# Swaps in a nanobody against a Bifidobacterium CpsD/CapB family tyrosine-protein kinase

Target, the CpsD/CapB family kinase: MEGTNCRLVVITSAGASEGKTTTAVNIAAALAEDGSRVLLIDADLRHPSIAHKIDIDGSAGLTRVLSGQAAVKDVIQRYWKPNLHVIPAGPKPPNASTLLDSPLMTTLVANAMQQYDYIIIDTAPMVVANDAVIFMKQGGTLEMVCRRDQTLKRDLREIADELETLDMPVSGIVINCAKENKKALENSNYYYSNSGNAAESKRNRKK

Starting nanobody, numbered sequentially along the chain: EVQLVESGGGVVQPGGSLRLSCVASRIILRDNSMAWYRQTPGNQRDWLATILAWVDNKYADSVKGRFTVSRDNAKNTVYLQMNSLRPEDTALYYCRDKLNQYWGQGTLVTVSS

Computed backbone of the complex, before any changes:
Amino acid sequence: MEGTNCRLVVITSAGASEGKTTTAVNIAAALAEDGSRVLLIDADLRHPSIAHKIDIDGSAGLTRVLSGQAAVKDVIQRYWKPNLHVIPAGPKPPNASTLLDSPLMTTLVANAMQQYDYIIIDTAPMVVANDAVIFMKQGGTLEMVCRRDQTLKRDLREIADELETLDMPVSGIVINCAKENKKALENSNYYYSNSGNAAESKRNRKK
Amino acid sequence: EVQLVESGGGVVQPGGSLRLSCVASRIILRDNSMAWYRQTPGNQRDWLATILAWVDNKYADSVKGRFTVSRDNAKNTVYLQMNSLRPEDTALYYCRDKLNQYWGQGTLVTVSS
Repeated sequence: MEGTNCRLVVITSAGASEGKTTTAVNIAAALAEDGSRVLLIDADLRHPSIAHKIDIDGSAGLTRVLSGQAAVKDVIQRYWKPNLHVIPAGPKPPNASTLLDSPLMTTLVANAMQQYDYIIIDTAPMVVANDAVIFMKQGGTLEMVCRRDQTLKRDLREIADELETLDMPVSGIVINCAKENKKALENSNYYYSNSGNAAESKRNRKK
Repeated sequence: EVQLVESGGGVVQPGGSLRLSCVASRIILRDNSMAWYRQTPGNQRDWLATILAWVDNKYADSVKGRFTVSRDNAKNTVYLQMNSLRPEDTALYYCRDKLNQYWGQGTLVTVSS
């Protein structure tokens, strides 16, 4: 077999507002800048954010493909460099896990692994859904995004125990906003706005 | 039930050209990665080129610049255009559906001086 050497990287977080999507975009961009062929997929169908984050058209994307309404090639967009491709989430569906756990998604990922050096899949936070597990079963390695002074050690332990029961260990942890200045925090505040005031209040009181 | 049928092989003089075809049935090739290989007696199959759907195609160094691959989705067919043929290109040529691991039966190319 010729040198097929694709890495399928699954991005998730314990909870909302931990910089998951920013981290996914930054990893994809760094790999593309280094010359790799990269596909970034917004599979957080419950709170799609990549199209808005990088200012591309998100009106068609993964949900259209998974519902049989579009071909993959018609929703792939080039972003920034010719070797960085993006599939935005598209319209928010009522049945996210069912679409992600479908033969169309399995085939999409399998075909992508034949064509790219890296596939970066941004998935919903683990407290919301176990969507990341779908892609780990397809050979994806899991990168857990955590945020200093927000992510609870108990939540990480519970997720790790659940993943160990499934025999699917975390491949790495990305600590976002560790000893960072306020600018980085402002850039990641998408989840702050959407996750509401409870996460902010918990972080300040429980740590 | 998936079938891949290669055609277009034959005898050609050095420096000549041939175009091989690979027609698929019972599978849609639109998004599939397809590859061309060749084999001489007593040797392993050598990878030549991979035809990709969403990104640029890949070529082995031994054929880069002389061979090109293409696809016609309306005909469910992939092609191998071989130019500047040499006697060492003599082999049985196969197409392959990489994802589903299907192979064709092969088409013979003979480059004789």

All structures and binding outcomes reported here came from computation, and none was measured.

## V to S at position 55

Swapping V to S at position 55, in CDR2, was predicted to make the nanobody bind much worse. The valine had packed against target Q115 and Y116, and the mutant had no reliable pose. A small, polar serine probably could not replace that nonpolar surface. The swap was dropped.

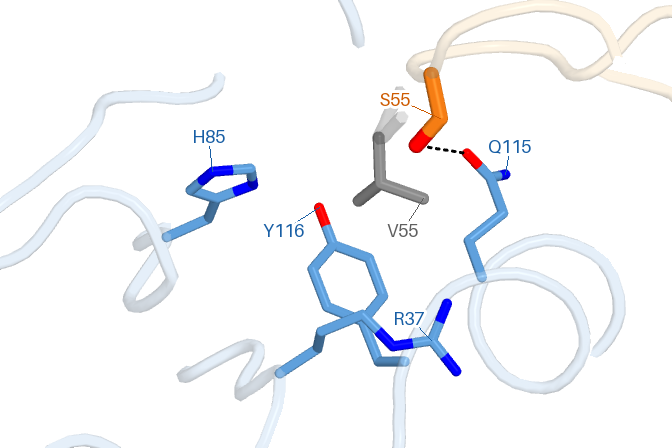
V to S at position 55 near target R37, H85, Q115 and Y116, with the old side chain gray, the new one orange and target residues blue. The close-ups each come from a single predicted structure, whose polar contacts are dashed; the description keeps to bonds found in a majority of the models.

## W to V at position 54 and R to Y at position 96

The mutant bearing W to V at position 54 (CDR2) and R to Y at position 96 (CDR3) fell far behind the best design so far in predicted binding. W54 had lain against target V72, K73, I76, N111, A112 and Q115, whereas R96 only grazed target M1. No dependable pose remained, and both swaps were discarded. Losing the broad indole ring was the likelier cause, although the pair did not separate the effects.

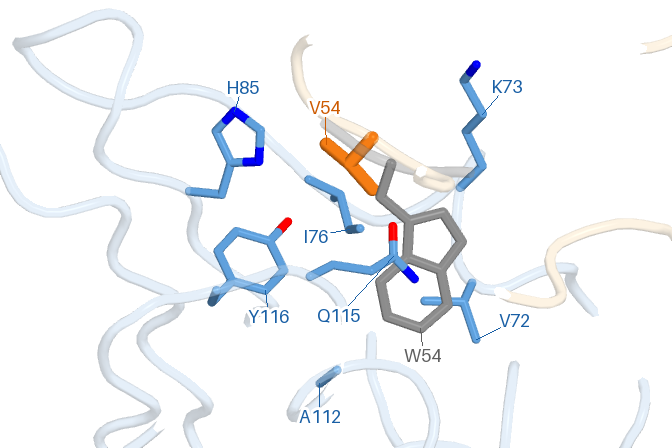
W to V at position 54, laid onto the earlier pose, with target V72, K73, I76, A112 and Q115.

## K to P at position 98

With K to P at position 98, in CDR3, modelled binding was about as strong as in the best design so far. The lysine's salt bridge to target E2 gave way to a light touch of proline on target Q114, and binder S33 lost its packing on Q114. The salt bridge therefore appeared dispensable. K98 was retained.

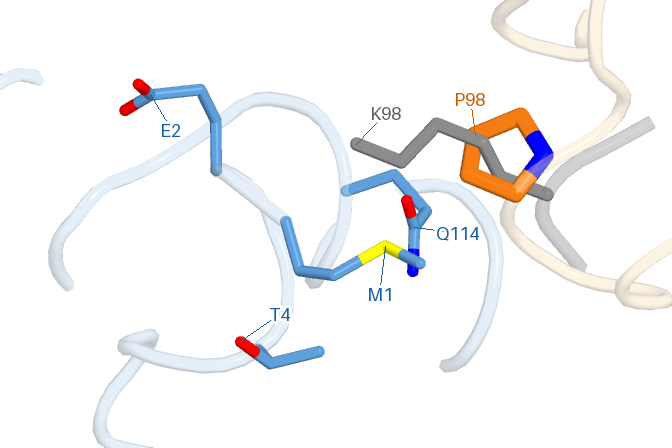
K to P at position 98, with target M1, E2, T4 and Q114.

## A to Y at position 53

The swap of A to Y at position 53, in CDR2, sharply reduced predicted affinity. The alanine backbone had formed a hydrogen bond to target Q115, but the mutant could not be placed with confidence. A bulky ring probably did not fit where the main chain approached the target so closely. A53 stayed.

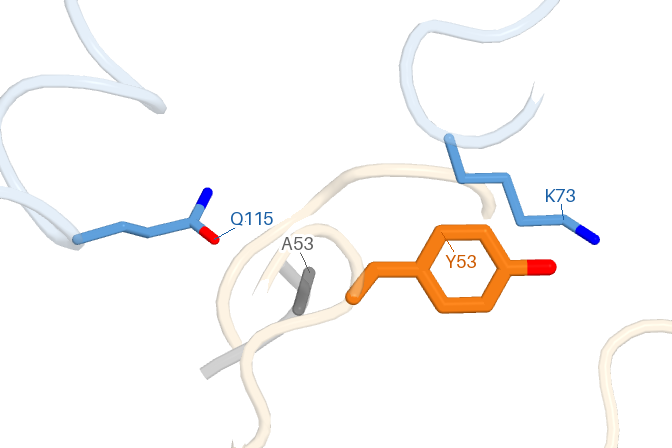
A to Y at position 53, with target K73 and Q115.

## A to S at position 53

After A to S at position 53, computed affinity held roughly level. Serine preserved the backbone hydrogen bond to target Q115 and added no contact. The site apparently accepted another small residue but gained nothing from a hydroxyl, and the swap was not adopted.

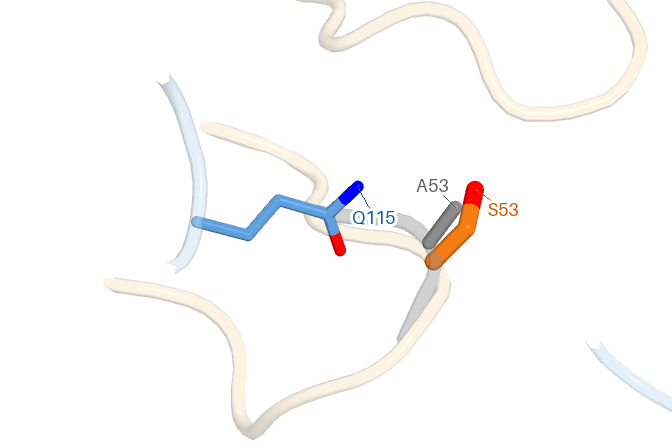
A to S at position 53, with target Q115.

## T to H at position 50

Swapping T to H at position 50, in CDR2, was predicted to make the nanobody bind better. The threonine had formed a hydrogen bond to target E2, whereas the histidine made no consistent contact with the target. The contacts did not explain the gain. This mutant became the best design so far.

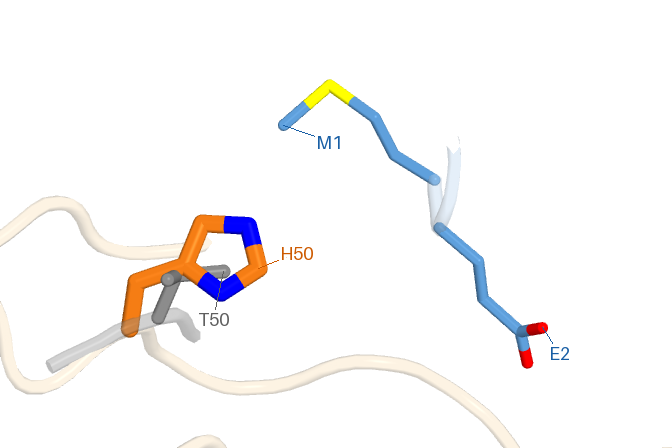
T to H at position 50, with target M1 and E2.

## S to P at position 33

The mutant bearing S to P at position 33, in CDR1, outperformed the best design so far in predicted binding. Serine had only brushed target N111, Q114 and Q115. Proline packed against N111 and Q114, and binder K98 also gained packing on Q114. The ring probably offered a better surface to this target helix and may have stiffened the binder loop. P33 was carried forward alongside H50.

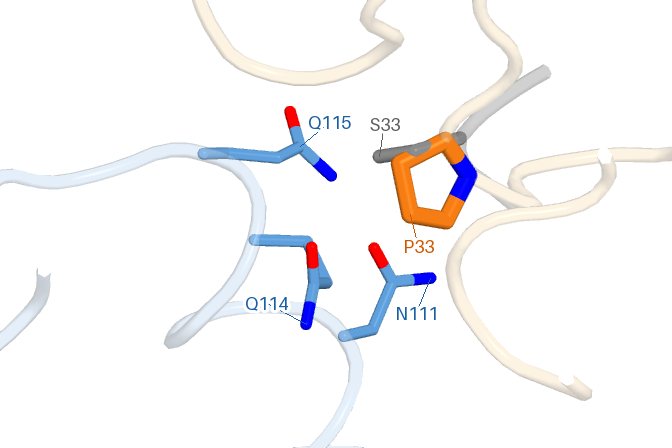
S to P at position 33, with target N111, Q114 and Q115.

## A to L at position 53

With A to L at position 53, modelled binding was weaker than in the best design so far. Leucine kept the backbone hydrogen bond to target Q115 and packed on N111 and Q115, while binder W54 reached target L108. However, binder W47 lost target E2, and binder H50 lost a contact it had by then made with target G3. The larger side chain may have tilted the nanobody away from the target's N-terminus. The swap was rejected.

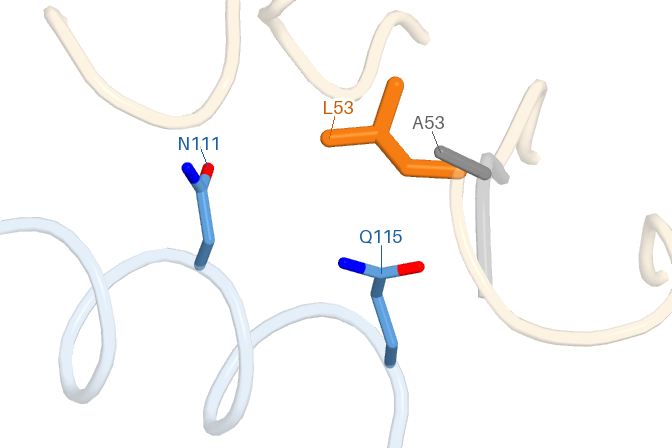
A to L at position 53, with target N111 and Q115.

## W to L at position 54

The swap of W to L at position 54 greatly reduced predicted affinity. Tryptophan had covered target V72, K73, I76, N111, A112, Q115 and Y116, with a backbone hydrogen bond to Q115. Leucine yielded no trustworthy pose. Together with the earlier valine mutant, this suggested that the patch needed a large, flat ring and that hydrophobicity alone was insufficient. W54 was kept.

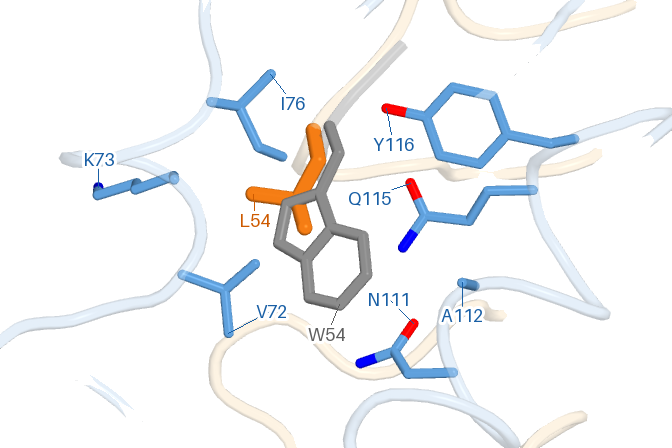
W to L at position 54, laid onto the earlier pose, with target V72, K73, I76, N111, A112, Q115 and Y116.

## K to Q at position 98

Following K to Q at position 98, computed affinity was essentially unchanged. Lysine packed on target Q114 in this design, and glutamine did the same. As with proline, removing the positive charge seemed to cost little. The swap was not carried forward.

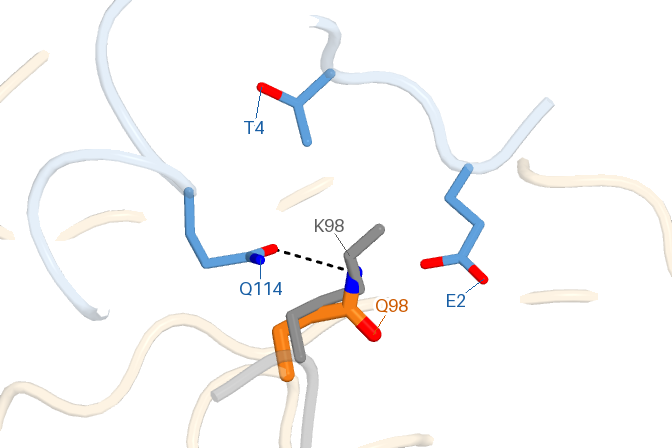
K to Q at position 98, with target E2, T4 and Q114.

## D to F at position 31

Swapping D to F at position 31, in CDR1, was predicted to make the nanobody bind far worse. The aspartate backbone had formed a hydrogen bond to target N111, and the mutant had no credible pose. A backbone bond does not require a particular side chain, so the large hydrophobic ring may have crowded the interface or altered the loop. D31 remained.

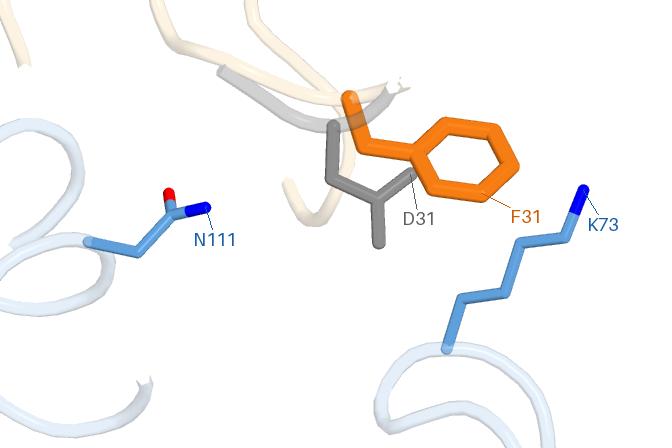
D to F at position 31, with target K73 and N111.

## H to T at position 50 and V to P at position 55

The mutant bearing H to T at position 50 and V to P at position 55 surpassed the best design so far in predicted binding. Histidine had packed on target G3, while the restored threonine made no lasting contact. Valine had packed on target Q115 and Y116, while proline only skimmed Q115.

The pose also shifted. Binder P33 gained target A110, binder L52 gained target Q114, and the backbone hydrogen bond of binder A53 moved from target Q115 to N111. Binder W54 lost target K73 and I76. Proline's backbone constraint, which serine lacked, may have reshaped CDR2, but neither swap was isolated in this design and neither could be credited alone. Both were carried forward.

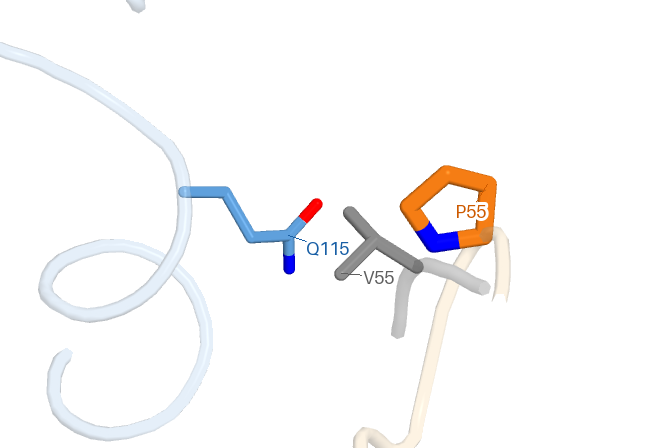
V to P at position 55, with the old binder laid onto the new pose and target Q115 drawn.

## L to Y at position 52

With L to Y at position 52, in CDR2, modelled binding was far weaker than in the best design so far. Leucine had rested on target Q114 and Q115, and no convincing pose was found with tyrosine. The longer, rigid side chain probably fitted poorly against these glutamines. The swap was discarded.

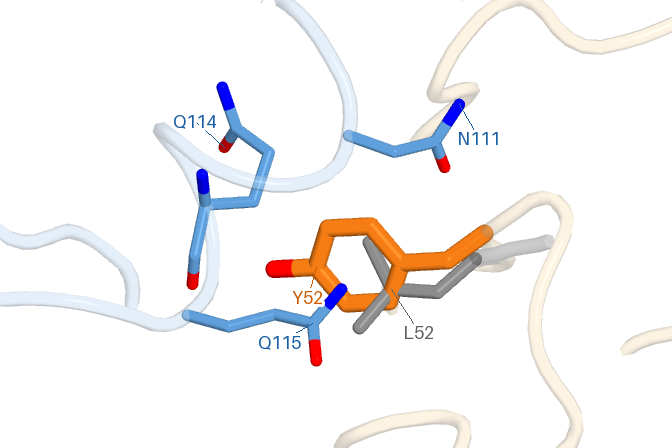
L to Y at position 52, laid onto the earlier pose, with target N111, Q114 and Q115.

## D to E at position 31

The swap of D to E at position 31 was about neutral for predicted affinity. Glutamate kept the backbone hydrogen bond to target N111, and binder K58 gained a hydrogen bond to the backbone of target E2. Unlike phenylalanine, a flexible acidic residue appeared to suit the site, but D31 was retained.

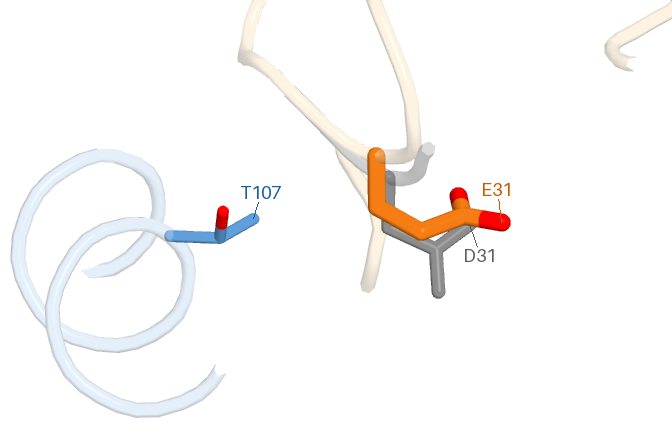
D to E at position 31, with target T107.

## L to D at position 52

As a result of L to D at position 52, computed affinity decreased steeply. Leucine's packing on target Q114 and Q115 gave way to an uncertain pose. Aspartate probably removed useful nonpolar surface and brought a charge that was costly to bury. The swap was dropped.

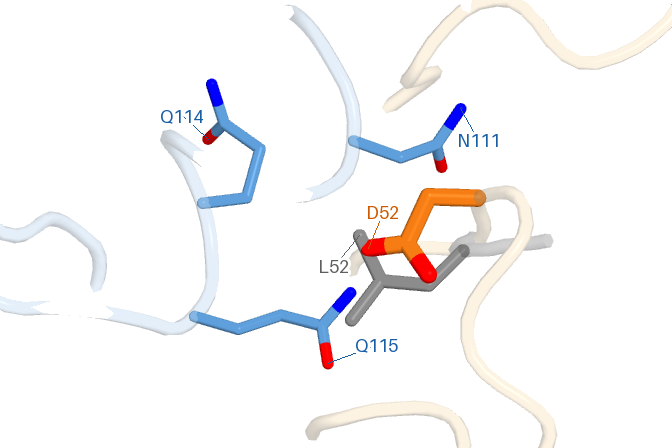
L to D at position 52, laid onto the earlier pose, with target N111, Q114 and Q115.

## A to L at position 53

Swapping A to L at position 53, now in the design carrying P55 and T50, was predicted to make the nanobody bind much worse. The alanine backbone had bonded to target N111, and the mutant lacked a reliable pose. The penalty exceeded that of the same swap earlier, perhaps because the shifted pose left even less room. A53 was kept.

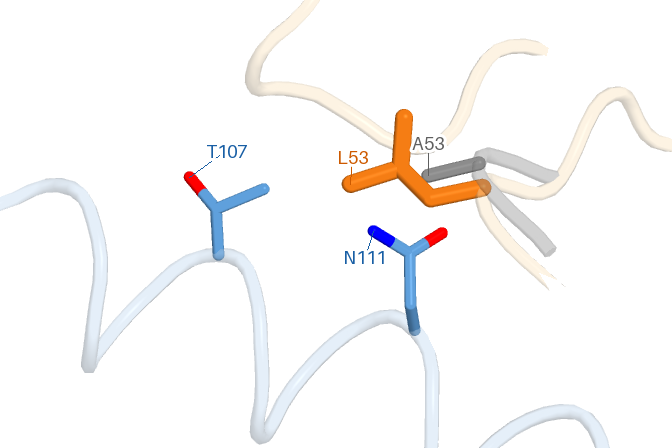
A to L at position 53, with target T107 and N111.

## L to H at position 52

The mutant bearing L to H at position 52 greatly underperformed the best design so far in predicted binding. The leucine that packed on target Q114 and Q115 was gone, and the mutant could not be placed dependably. Like tyrosine and aspartate, histidine differed from leucine in both shape and polarity, and either could have mattered. L52 stayed.

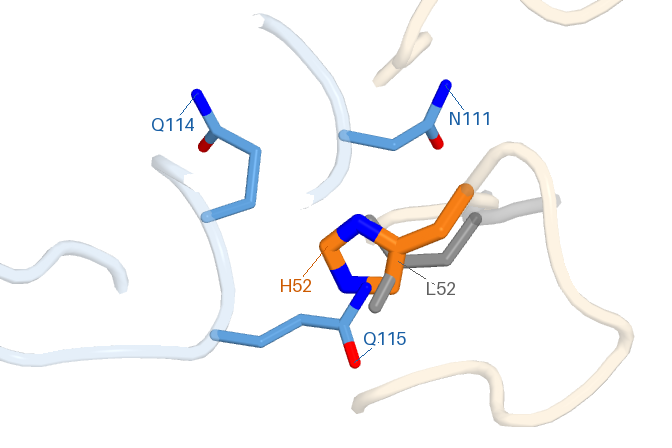
L to H at position 52, laid onto the earlier pose, with target N111, Q114 and Q115.

## The final design

The best design overall differed from the start by S to P at position 33 and V to P at position 55, with position 50 back at threonine. It was predicted to bind far better than the starting nanobody, and its interface was modelled with confidence.

Final sequence: EVQLVESGGGVVQPGGSLRLSCVASRIILRDNPMAWYRQTPGNQRDWLATILAWPDNKYADSVKGRFTVSRDNAKNTVYLQMNSLRPEDTALYYCRDKLNQYWGQGTLVTVSS

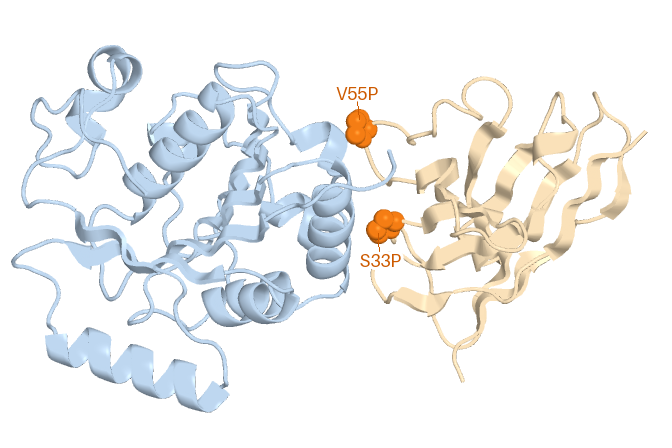
The whole final complex, with the target pale blue, the binder pale orange and side chains that differ from the start as orange spheres.

## What the predictions favored

The final interface centered on the target helix spanning T106 to Q115. Binder P33 packed on its A110, N111 and Q114, L52 on Q114 and Q115, and L99 on T106 and A110. Binder W54 covered target V72, L108, N111 and A112. The backbones of binder D31 and A53 bonded to target N111, and that of W54 to Q115. Binder N32 bonded to target T107, while framework Y37 and W47 met the target's N-terminus, though these three binder residues were never varied.

The predictions favored close packing on this helix: tryptophan at binder position 54, leucine at 52, proline at 33, a small residue at 53 and an acidic one at 31. Proline at 55 was favored in combination with threonine at 50. Position 98 was tolerant, and neither its salt bridge nor the hydrogen bond from position 50 to target E2 appeared necessary. The predictions argued against smaller aliphatic residues at 54, polar or aromatic residues at 52, bulk at 53, phenylalanine at 31 and serine at 55.